Researcher: The target is alpha-D-ribose 1-methylphosphonate 5-triphosphate synthase subunit PhnG, from Burkholderiales.

Target sequence: MTFPHSPPPTPPARARWLAVLAHAPRDLLKRHVESLPSLHFEVLRAPEIGLAMLRGRIGNKGDRFNVGEATITRCVVRHRDGETASIGIGYVLGRDPERVDWIARLDALLQHPRWHDALQADVIAPLAAESARLRASEQRETATSRVHFFNLQPEASS

Starting minibinder: SKKKLYILFARASLKEAKENPKEAPFGYAYILIVAGAMDEEIDDPEDKKELKEMLKEMAEIYEENN

Structure prediction before any mutation:
């Protein structure tokens, strides 16, 4: 079997908009979601907070790989437009059920040809620009104050 | 280091998706997010190459089960 032909640039583009959405300022992200038209989304997996564990269970080696855990939040929705459907996925480190719901809905729409160009221009590009602006501002504040977290939370839950 | 943890989580997510395909959407999202920030935050070409290969493999599992 030959390798697939050159498909549309979906995986790299999707990786970019998911990264933008994961770092977007909360108020701005919420505002963009609230300004979307009323569209139907089927919830395949409701927002859920869970633990992601590093592998390393007894199958092959000792217990040494069972030392890493992270709190995550995830959500899966489907947007259906007649016979066409797309699956949207929200995933963030930490506890944020609302953000993953928003991300999943936008991810589904961004994969749809009817919405893709408009959402890239009207939602993703402005969010990326604002995130860059906030990053520059935080770099100045971080240089004078202390460290910001890098998405590793202490293991406080059981 | 932290870059090593990202690779380990990605590898574990891929293995989990192979064993339990209903988890594929979440492993895919994780790998997508890390790959989306890759050019800005990851300098090591070997890490970039590994992430790209895991992304391709995860996408195949996801498409097969969704």
């Amino acid at each position: 079997m030959t390798f697939p032909h050159s498909p549309p640039p979906t995986p790299p583009a999707r990786a970019r908009w998911l990264a933008v959405l994961a770092h977007a300022p909360r108020d701005l992200l919420k505002r963009h979601v609230e300004s979307l038209p009323s569209l139907h989304f089927e919830v395949l997996r409701a927002p859920e907070i869970g633990l992601a564990m590093l592998r390393g269970r007894i199958g092959n080696k000792g217990d040494r790989f069972n030392v890493g855990e992270a709190t995550i939040t995830r959500c899966v929705v489907r947007h259906r437009d007649g016979e066409t459907a797309s699956i949207g996925i929200g995933y963030v480190l930490g506890r944020d059920p609302e953000r993953v719901d928003w991300i999943a809905r936008l991810d589904a729409l961004l994969q749809h040809p009817r919405w893709h160009d408009a959402l890239q221009a009207d939602v993703i590009a402005p969010l990326a620009a604002e995130s860059a602006r906030l990053r520059a501002s935080e770099q100045r504040e971080t240089a004078t104050s202390r460290v910001h977290f890098f998405n590793l939370q202490p293991e406080a839950s059981s | 280091s932290k870059k090593k943890l990202y690779i380990l989580f990605a590898r574990a997510s891929l293995k989990e998706a192979k064993e339990n395909p209903k988890e594929a959407p979440f492993g895919y999202a994780y790998i997508l997010i890390v790959a989306g920030a890759m050019d800005e935050e990851i300098d090591d070409p070997e890490d970039k190459k590994e992430l790209k290969e895991m992304l391709k493999e995860m996408a195949e599992i996801y498409e097969e089960n969704n």

Modeller: All structures and outcomes here are computed predictions, plausible but not verified by measurement.

Researcher: Does P25D, in the binder's second helix, strengthen binding to the target?

Modeller: No, predicted binding gets weaker, so Pro25 stays. Neither the start nor this variant has a reliable placement on the target, so contacts cannot explain the difference.

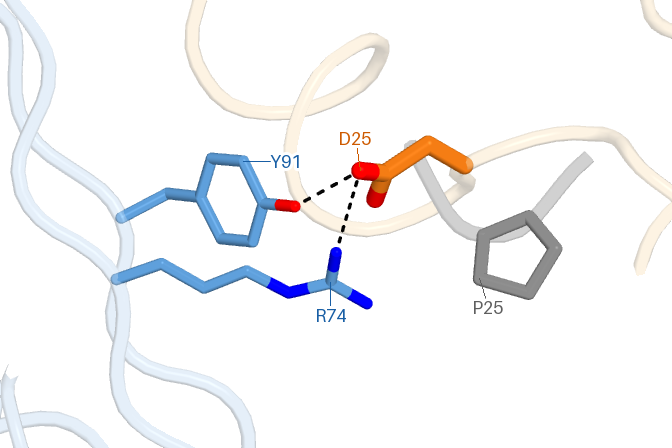
P25D near target Arg74 and Tyr91, with the earlier binder overlaid on the new pose, the old side chain gray, the new one orange and target residues blue. Here and below, any dashes link polar atoms that lie close in one sampled model; the discussion ignores those that don't recur across predictions.

Researcher: Does K2R, in the first helix, improve binding?

Modeller: No, it is predicted to be roughly neutral, and Lys2 stays. The substitution preserves the positive charge, and where the binder sits remains uncertain.

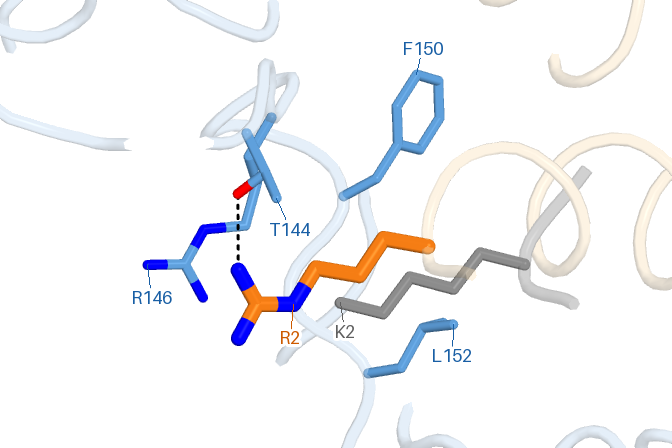
K2R with target Thr144, Arg146, Phe150 and Leu152.

Researcher: Is the E23R variant worse at binding than the start?

Modeller: Yes, it is predicted to be worse and is dropped. It reverses a charge in the second helix, but neither design docks convincingly, so no target partner can be blamed.

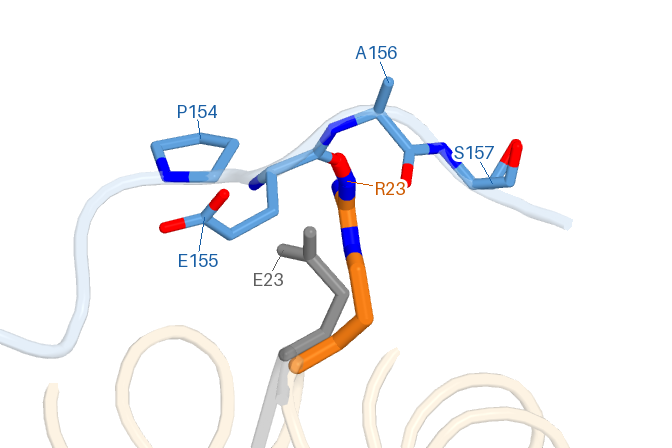
E23R near target Pro154, Glu155 and Ser157, with the earlier binder overlaid on the new pose.

Researcher: Does F9L, in the first helix, make this a weaker binder?

Modeller: No, a stronger one in the prediction. The placement is uncertain with Phe9, whereas Leu9 rests against target Leu54. A smaller aliphatic side chain may fit that hydrophobic spot better than a rigid ring. This becomes the best design so far.

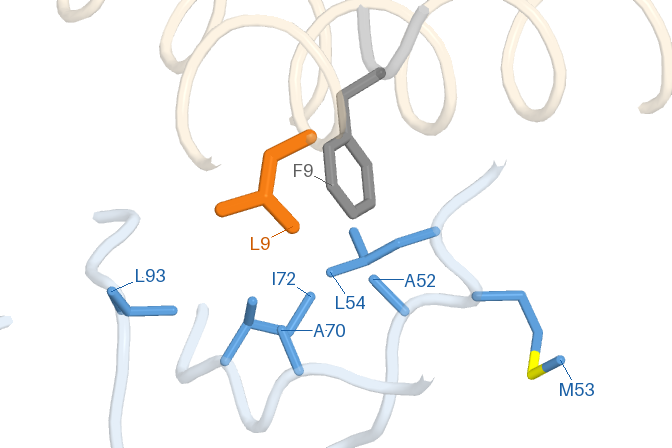
F9L with target Ala52, Leu54, Ile72 and Leu93.

Researcher: Tell me whether G36D leaves binding better or worse than in the best design so far.

Modeller: Worse, as modelled. Gly36, in the second helix, just grazes target Ala15 and Ala19, and with aspartate the binder has no dependable placement. A charged group probably fits poorly so close to these nonpolar residues. Glycine stays.

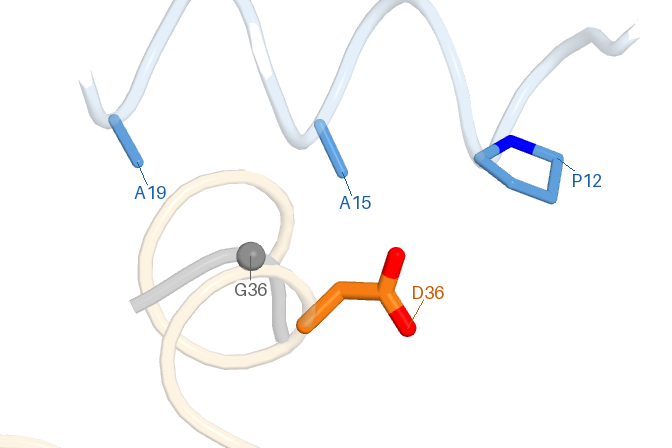
G36D overlaid on the earlier design's pose, with target Pro12, Ala15 and Ala19.

Researcher: Does E41L, further along that helix, help or hurt?

Modeller: Neither, by the prediction. Binder Glu41 has no lasting contact with the target, and leucine only brushes target His23, apparently too lightly to matter. It is not kept.

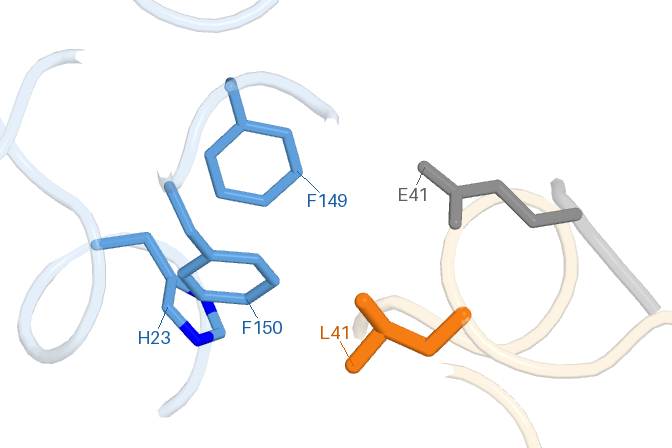
E41L near target His23, Phe149 and Phe150, with the earlier binder overlaid on the new pose.

Researcher: Does I33T, also in the second helix, strengthen binding?

Modeller: Yes, predicted binding is far stronger. Both side chains lie against target Leu18, and binder Glu40 now meets target Arg135. Threonine is smaller and more polar but still branched, so it may let the helix settle more comfortably. The best design so far now carries F9L and I33T.

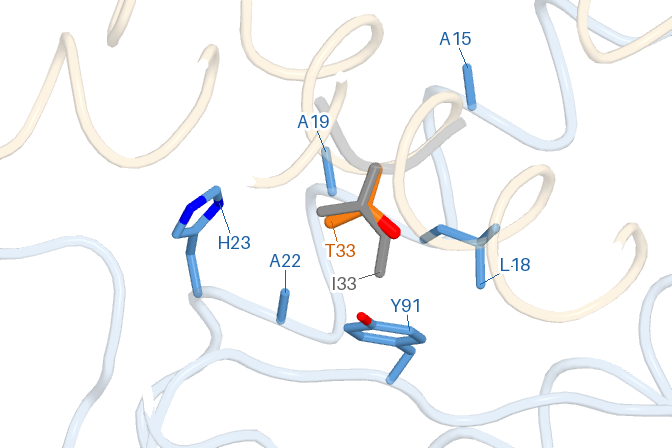
I33T with target Leu18, Ala19, Ala22 and Tyr91.

Researcher: Does A29F, one helical turn earlier, improve binding?

Modeller: No, it makes computed binding far worse. Binder Ala29 sits against Ile89 on a target strand. Phenylalanine keeps that contact and reaches target Arg14, but binder Leu32 loses its packing with target Arg14 and Leu18. The ring seems to crowd out a useful neighbour, and alanine stays.

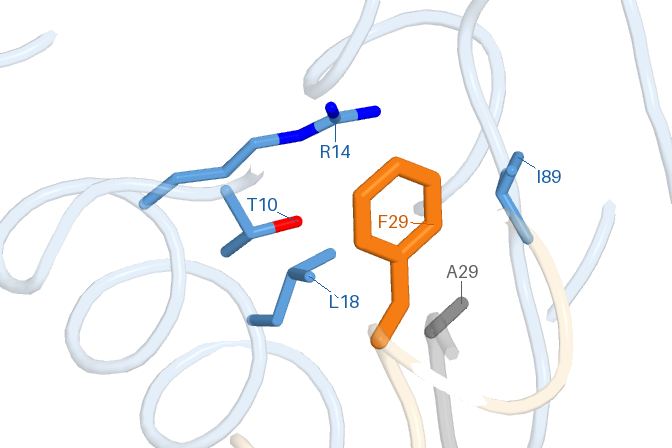
A29F with target Thr10, Arg14, Leu18 and Ile89.

Researcher: Is the E16L variant, altered in the first helix, worse than the best design so far?

Modeller: Yes, it is expected to bind far worse. Binder Glu16 forms a salt bridge with target Arg74, while leucine finds no steady partner. The bridge from binder Glu23 to target Arg45 also disappears. This suggests that these arginines favor acidic partners, and Glu16 stays.

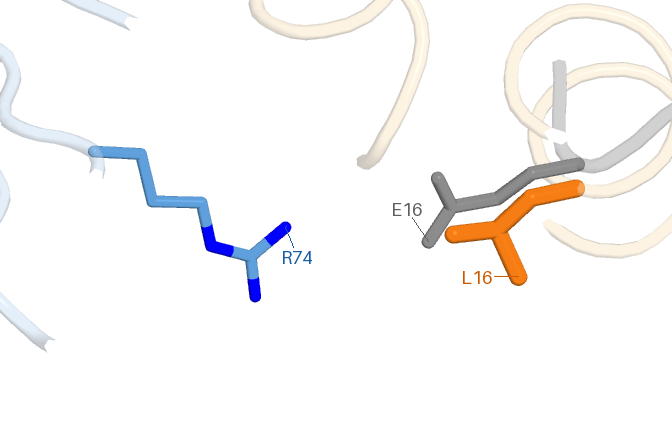
E16L with target Arg74.

Researcher: Does G36W make this a weaker binder?

Modeller: Yes, much weaker in the model. Tryptophan presses against target Ala15, Arg16 and Ala19, which binder Gly36 only skims. The binder shifts: its Thr33 gains target Ala19, but its Phe26 loses target Ile89 and its Glu40 loses target Arg135. With aspartate also unfavorable, the likely reason is lack of room. Glycine is retained.

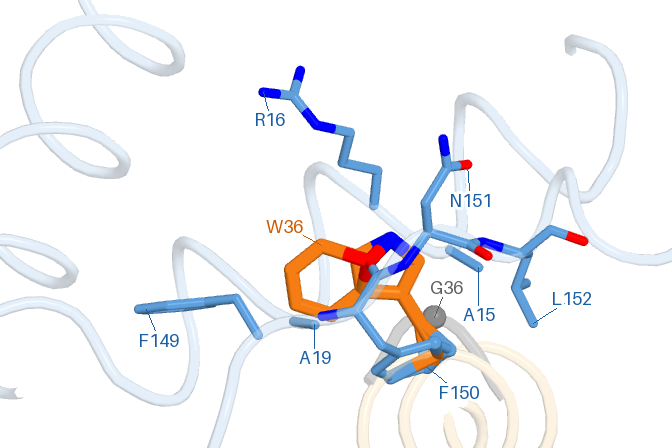
G36W with target Ala15, Arg16, Ala19 and Phe149 through Leu152.

Researcher: Tell me whether Y28A, in the second helix, leaves binding better or worse.

Modeller: Far worse, as predicted, so Tyr28 stays. It touches target Pro11 and Arg14 only lightly, yet with alanine the binder's placement becomes uncertain. Such slight contacts do not explain so large a loss.

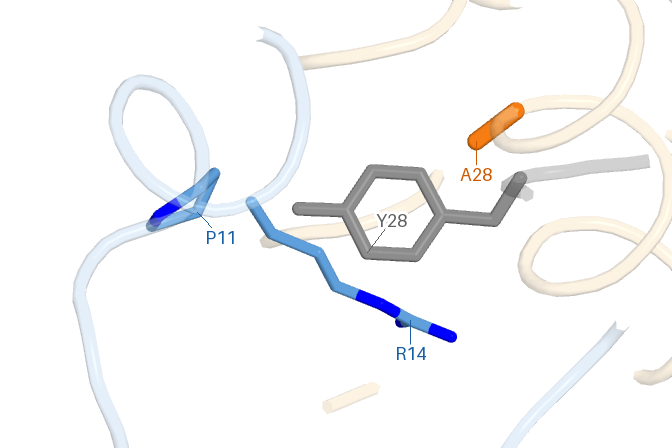
Y28A with target Pro11 and Arg14.

Researcher: Does A29L help or hurt?

Modeller: It hurts predicted binding badly. Leucine meets target Ile89 as alanine does, but the binder moves. Its Tyr30 gains target Arg74 and Ile89, and its Thr33 gains target Tyr91. Meanwhile, its Glu23 loses a salt bridge to target Arg74, and its Phe26 leaves target Arg74 and Ile89. Both larger replacements appear to disrupt nearby packing, so Ala29 stays.

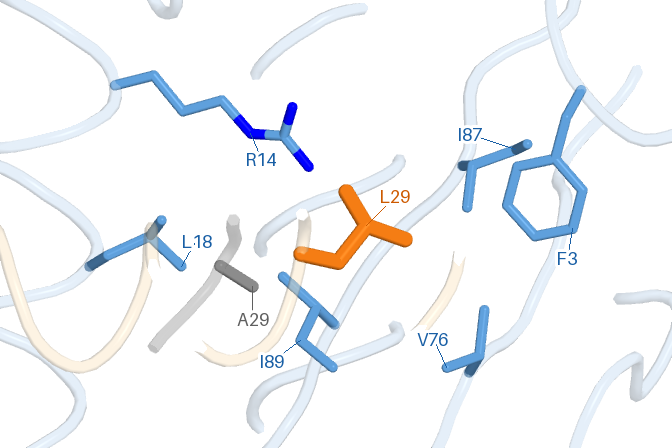
A29L with target Arg14, Leu18, Val76 and Ile89.

Researcher: Does F26W, in the second helix, strengthen binding?

Modeller: No, modelled binding stays about the same. Binder Phe26 lies across the target's strands at Arg45, Arg74, Val76, Ile89 and Tyr91. Tryptophan keeps the arginines and valine only, and binder Glu16 and Glu23 lose their bridges to target Arg74. The contacts leave unclear why this costs so little. It is not carried forward.

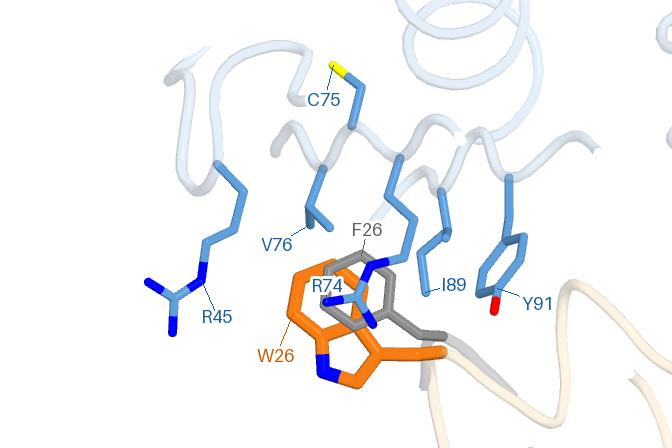
F26W with target Arg45, Arg74, Val76, Ile89 and Tyr91.

Researcher: Does L32G, in the same helix, improve binding?

Modeller: No, expected binding is far worse. Binder Leu32 nestles among Pro11, Arg14, Ala15 and Leu18 on a target helix. Glycine keeps only a glancing contact with Ala15, and the binder shifts. Lost hydrophobic packing is the probable cause, and glycine may also loosen the binder's helix. Leucine stays.

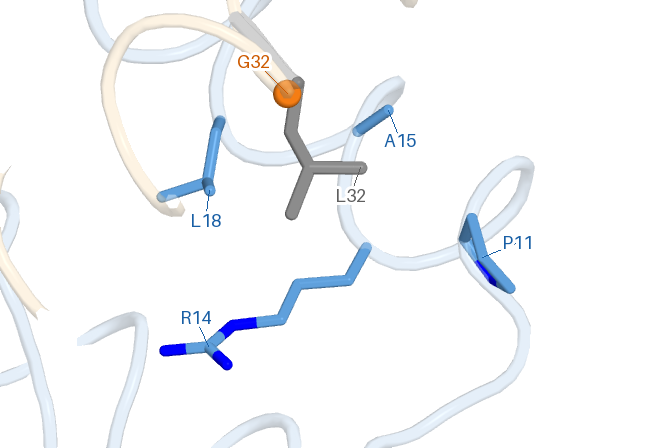
L32G with target Pro11, Arg14, Ala15 and Leu18.

Researcher: Is the F26E variant worse at binding than the best design so far?

Modeller: No, it is predicted to be better, and it is kept. Like phenylalanine, glutamate lies against target Val76, Ile89 and Tyr91, but it forms salt bridges with target Arg45 and Arg74 where the ring only packs. Binder Glu16 loses its bridge to Arg74, and binder Glu23 its bridge to Arg45. Pairing both arginines from within the interface seems to outweigh those losses.

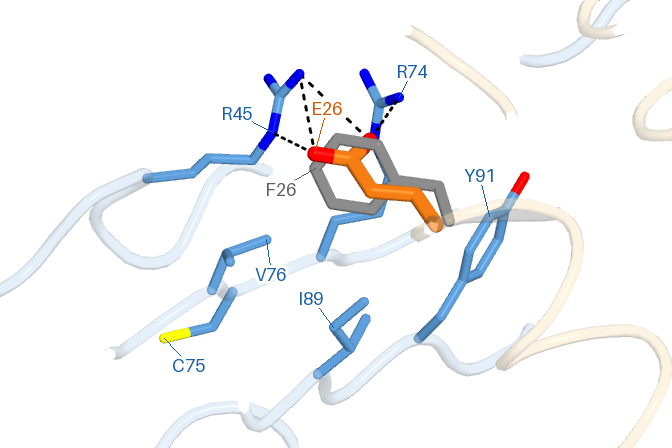
F26E with target Arg45, Arg74, Val76, Ile89 and Tyr91.

Researcher: With Glu26 in place, does T33I make this a weaker binder?

Modeller: Yes, far weaker by the prediction. Isoleucine keeps threonine's contact with target Leu18 and adds target Tyr91, while binder Leu9 gains packing with target Leu93 and binder Glu26 with target Arg74. Added contacts do not explain the drop, but the comparison favors threonine in both directions, possibly because it fits more easily. Thr33 stays.

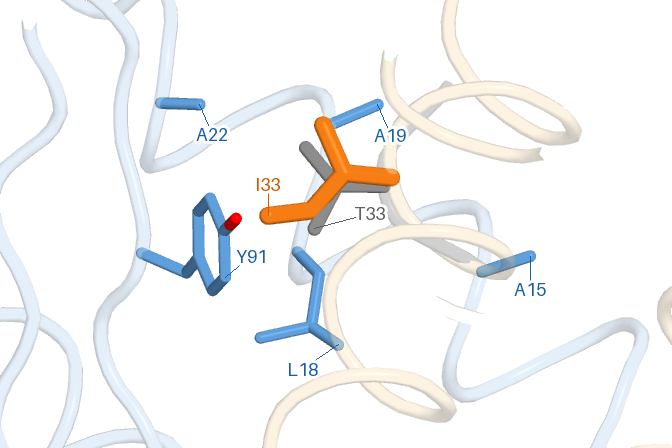
T33I with target Leu18, Ala19, Ala22 and Tyr91.

Researcher: Tell me whether K15E, in the first helix, leaves binding better or worse.

Modeller: Neither; predicted binding looks about equal. Binder Lys15 has no stable target partner, whereas glutamate lies against target Arg64 and forms a salt bridge with it. The attraction may only repay the cost of shedding water from the charges. Lysine stays.

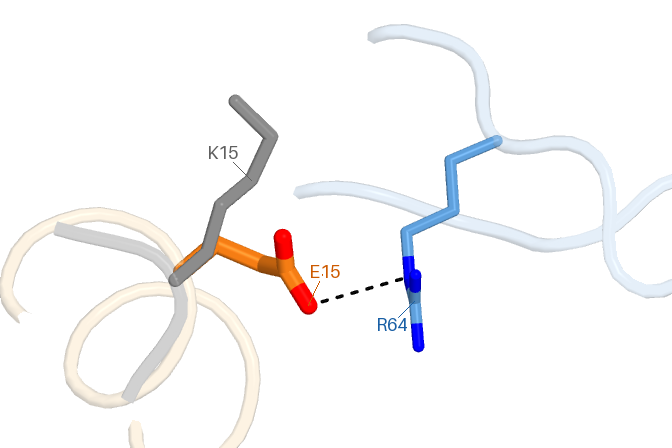
K15E with target Arg64.

Researcher: Which design is best overall?

Modeller: The one combining F9L, F26E and I33T. It is predicted to bind far better than the start, with a confidently modelled interface.

Its sequence: SKKKLYILLARASLKEAKENPKEAPEGYAYILTVAGAMDEEIDDPEDKKELKEMLKEMAEIYEENN

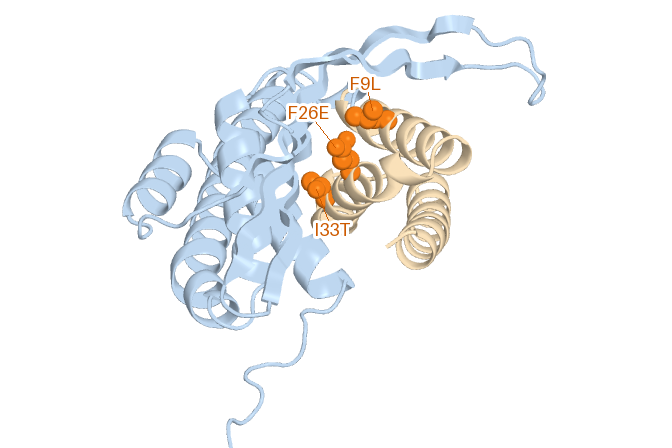
The whole final complex, with the target pale blue, the binder pale orange and the side chains that differ from the start as orange spheres.

Researcher: What does this target want from a binder?

Modeller: The predictions favor an interface carried largely by the binder's second helix. Position 26 does best with glutamate, which pairs with target Arg45 and Arg74 while resting against the neighbouring hydrophobic residues. Leucine suits position 32, against the target helix bearing Leu18, and threonine does much better than isoleucine at 33. Positions 29 and 36 favor very small residues, alanine and glycine respectively. On the first helix, leucine is preferred to phenylalanine at 9, facing target Leu54 and Ile72.

Binder Lys2, Leu5 and Tyr6 also meet target Leu93, while binder Leu8, Tyr30 and Glu40 meet target Leu54, Tyr91 and Arg135 respectively, though these variants do not establish how much each contributes.

The predictions argue against bulk at binder position 29, bulk or negative charge at 36, and stripping the side chains from 28 or 32. They also disfavor P25D, E23R and E16L in the designs where those appear. Extra contacts alone are a poor guide, since new ones at 15 and 41 bring no predicted gain.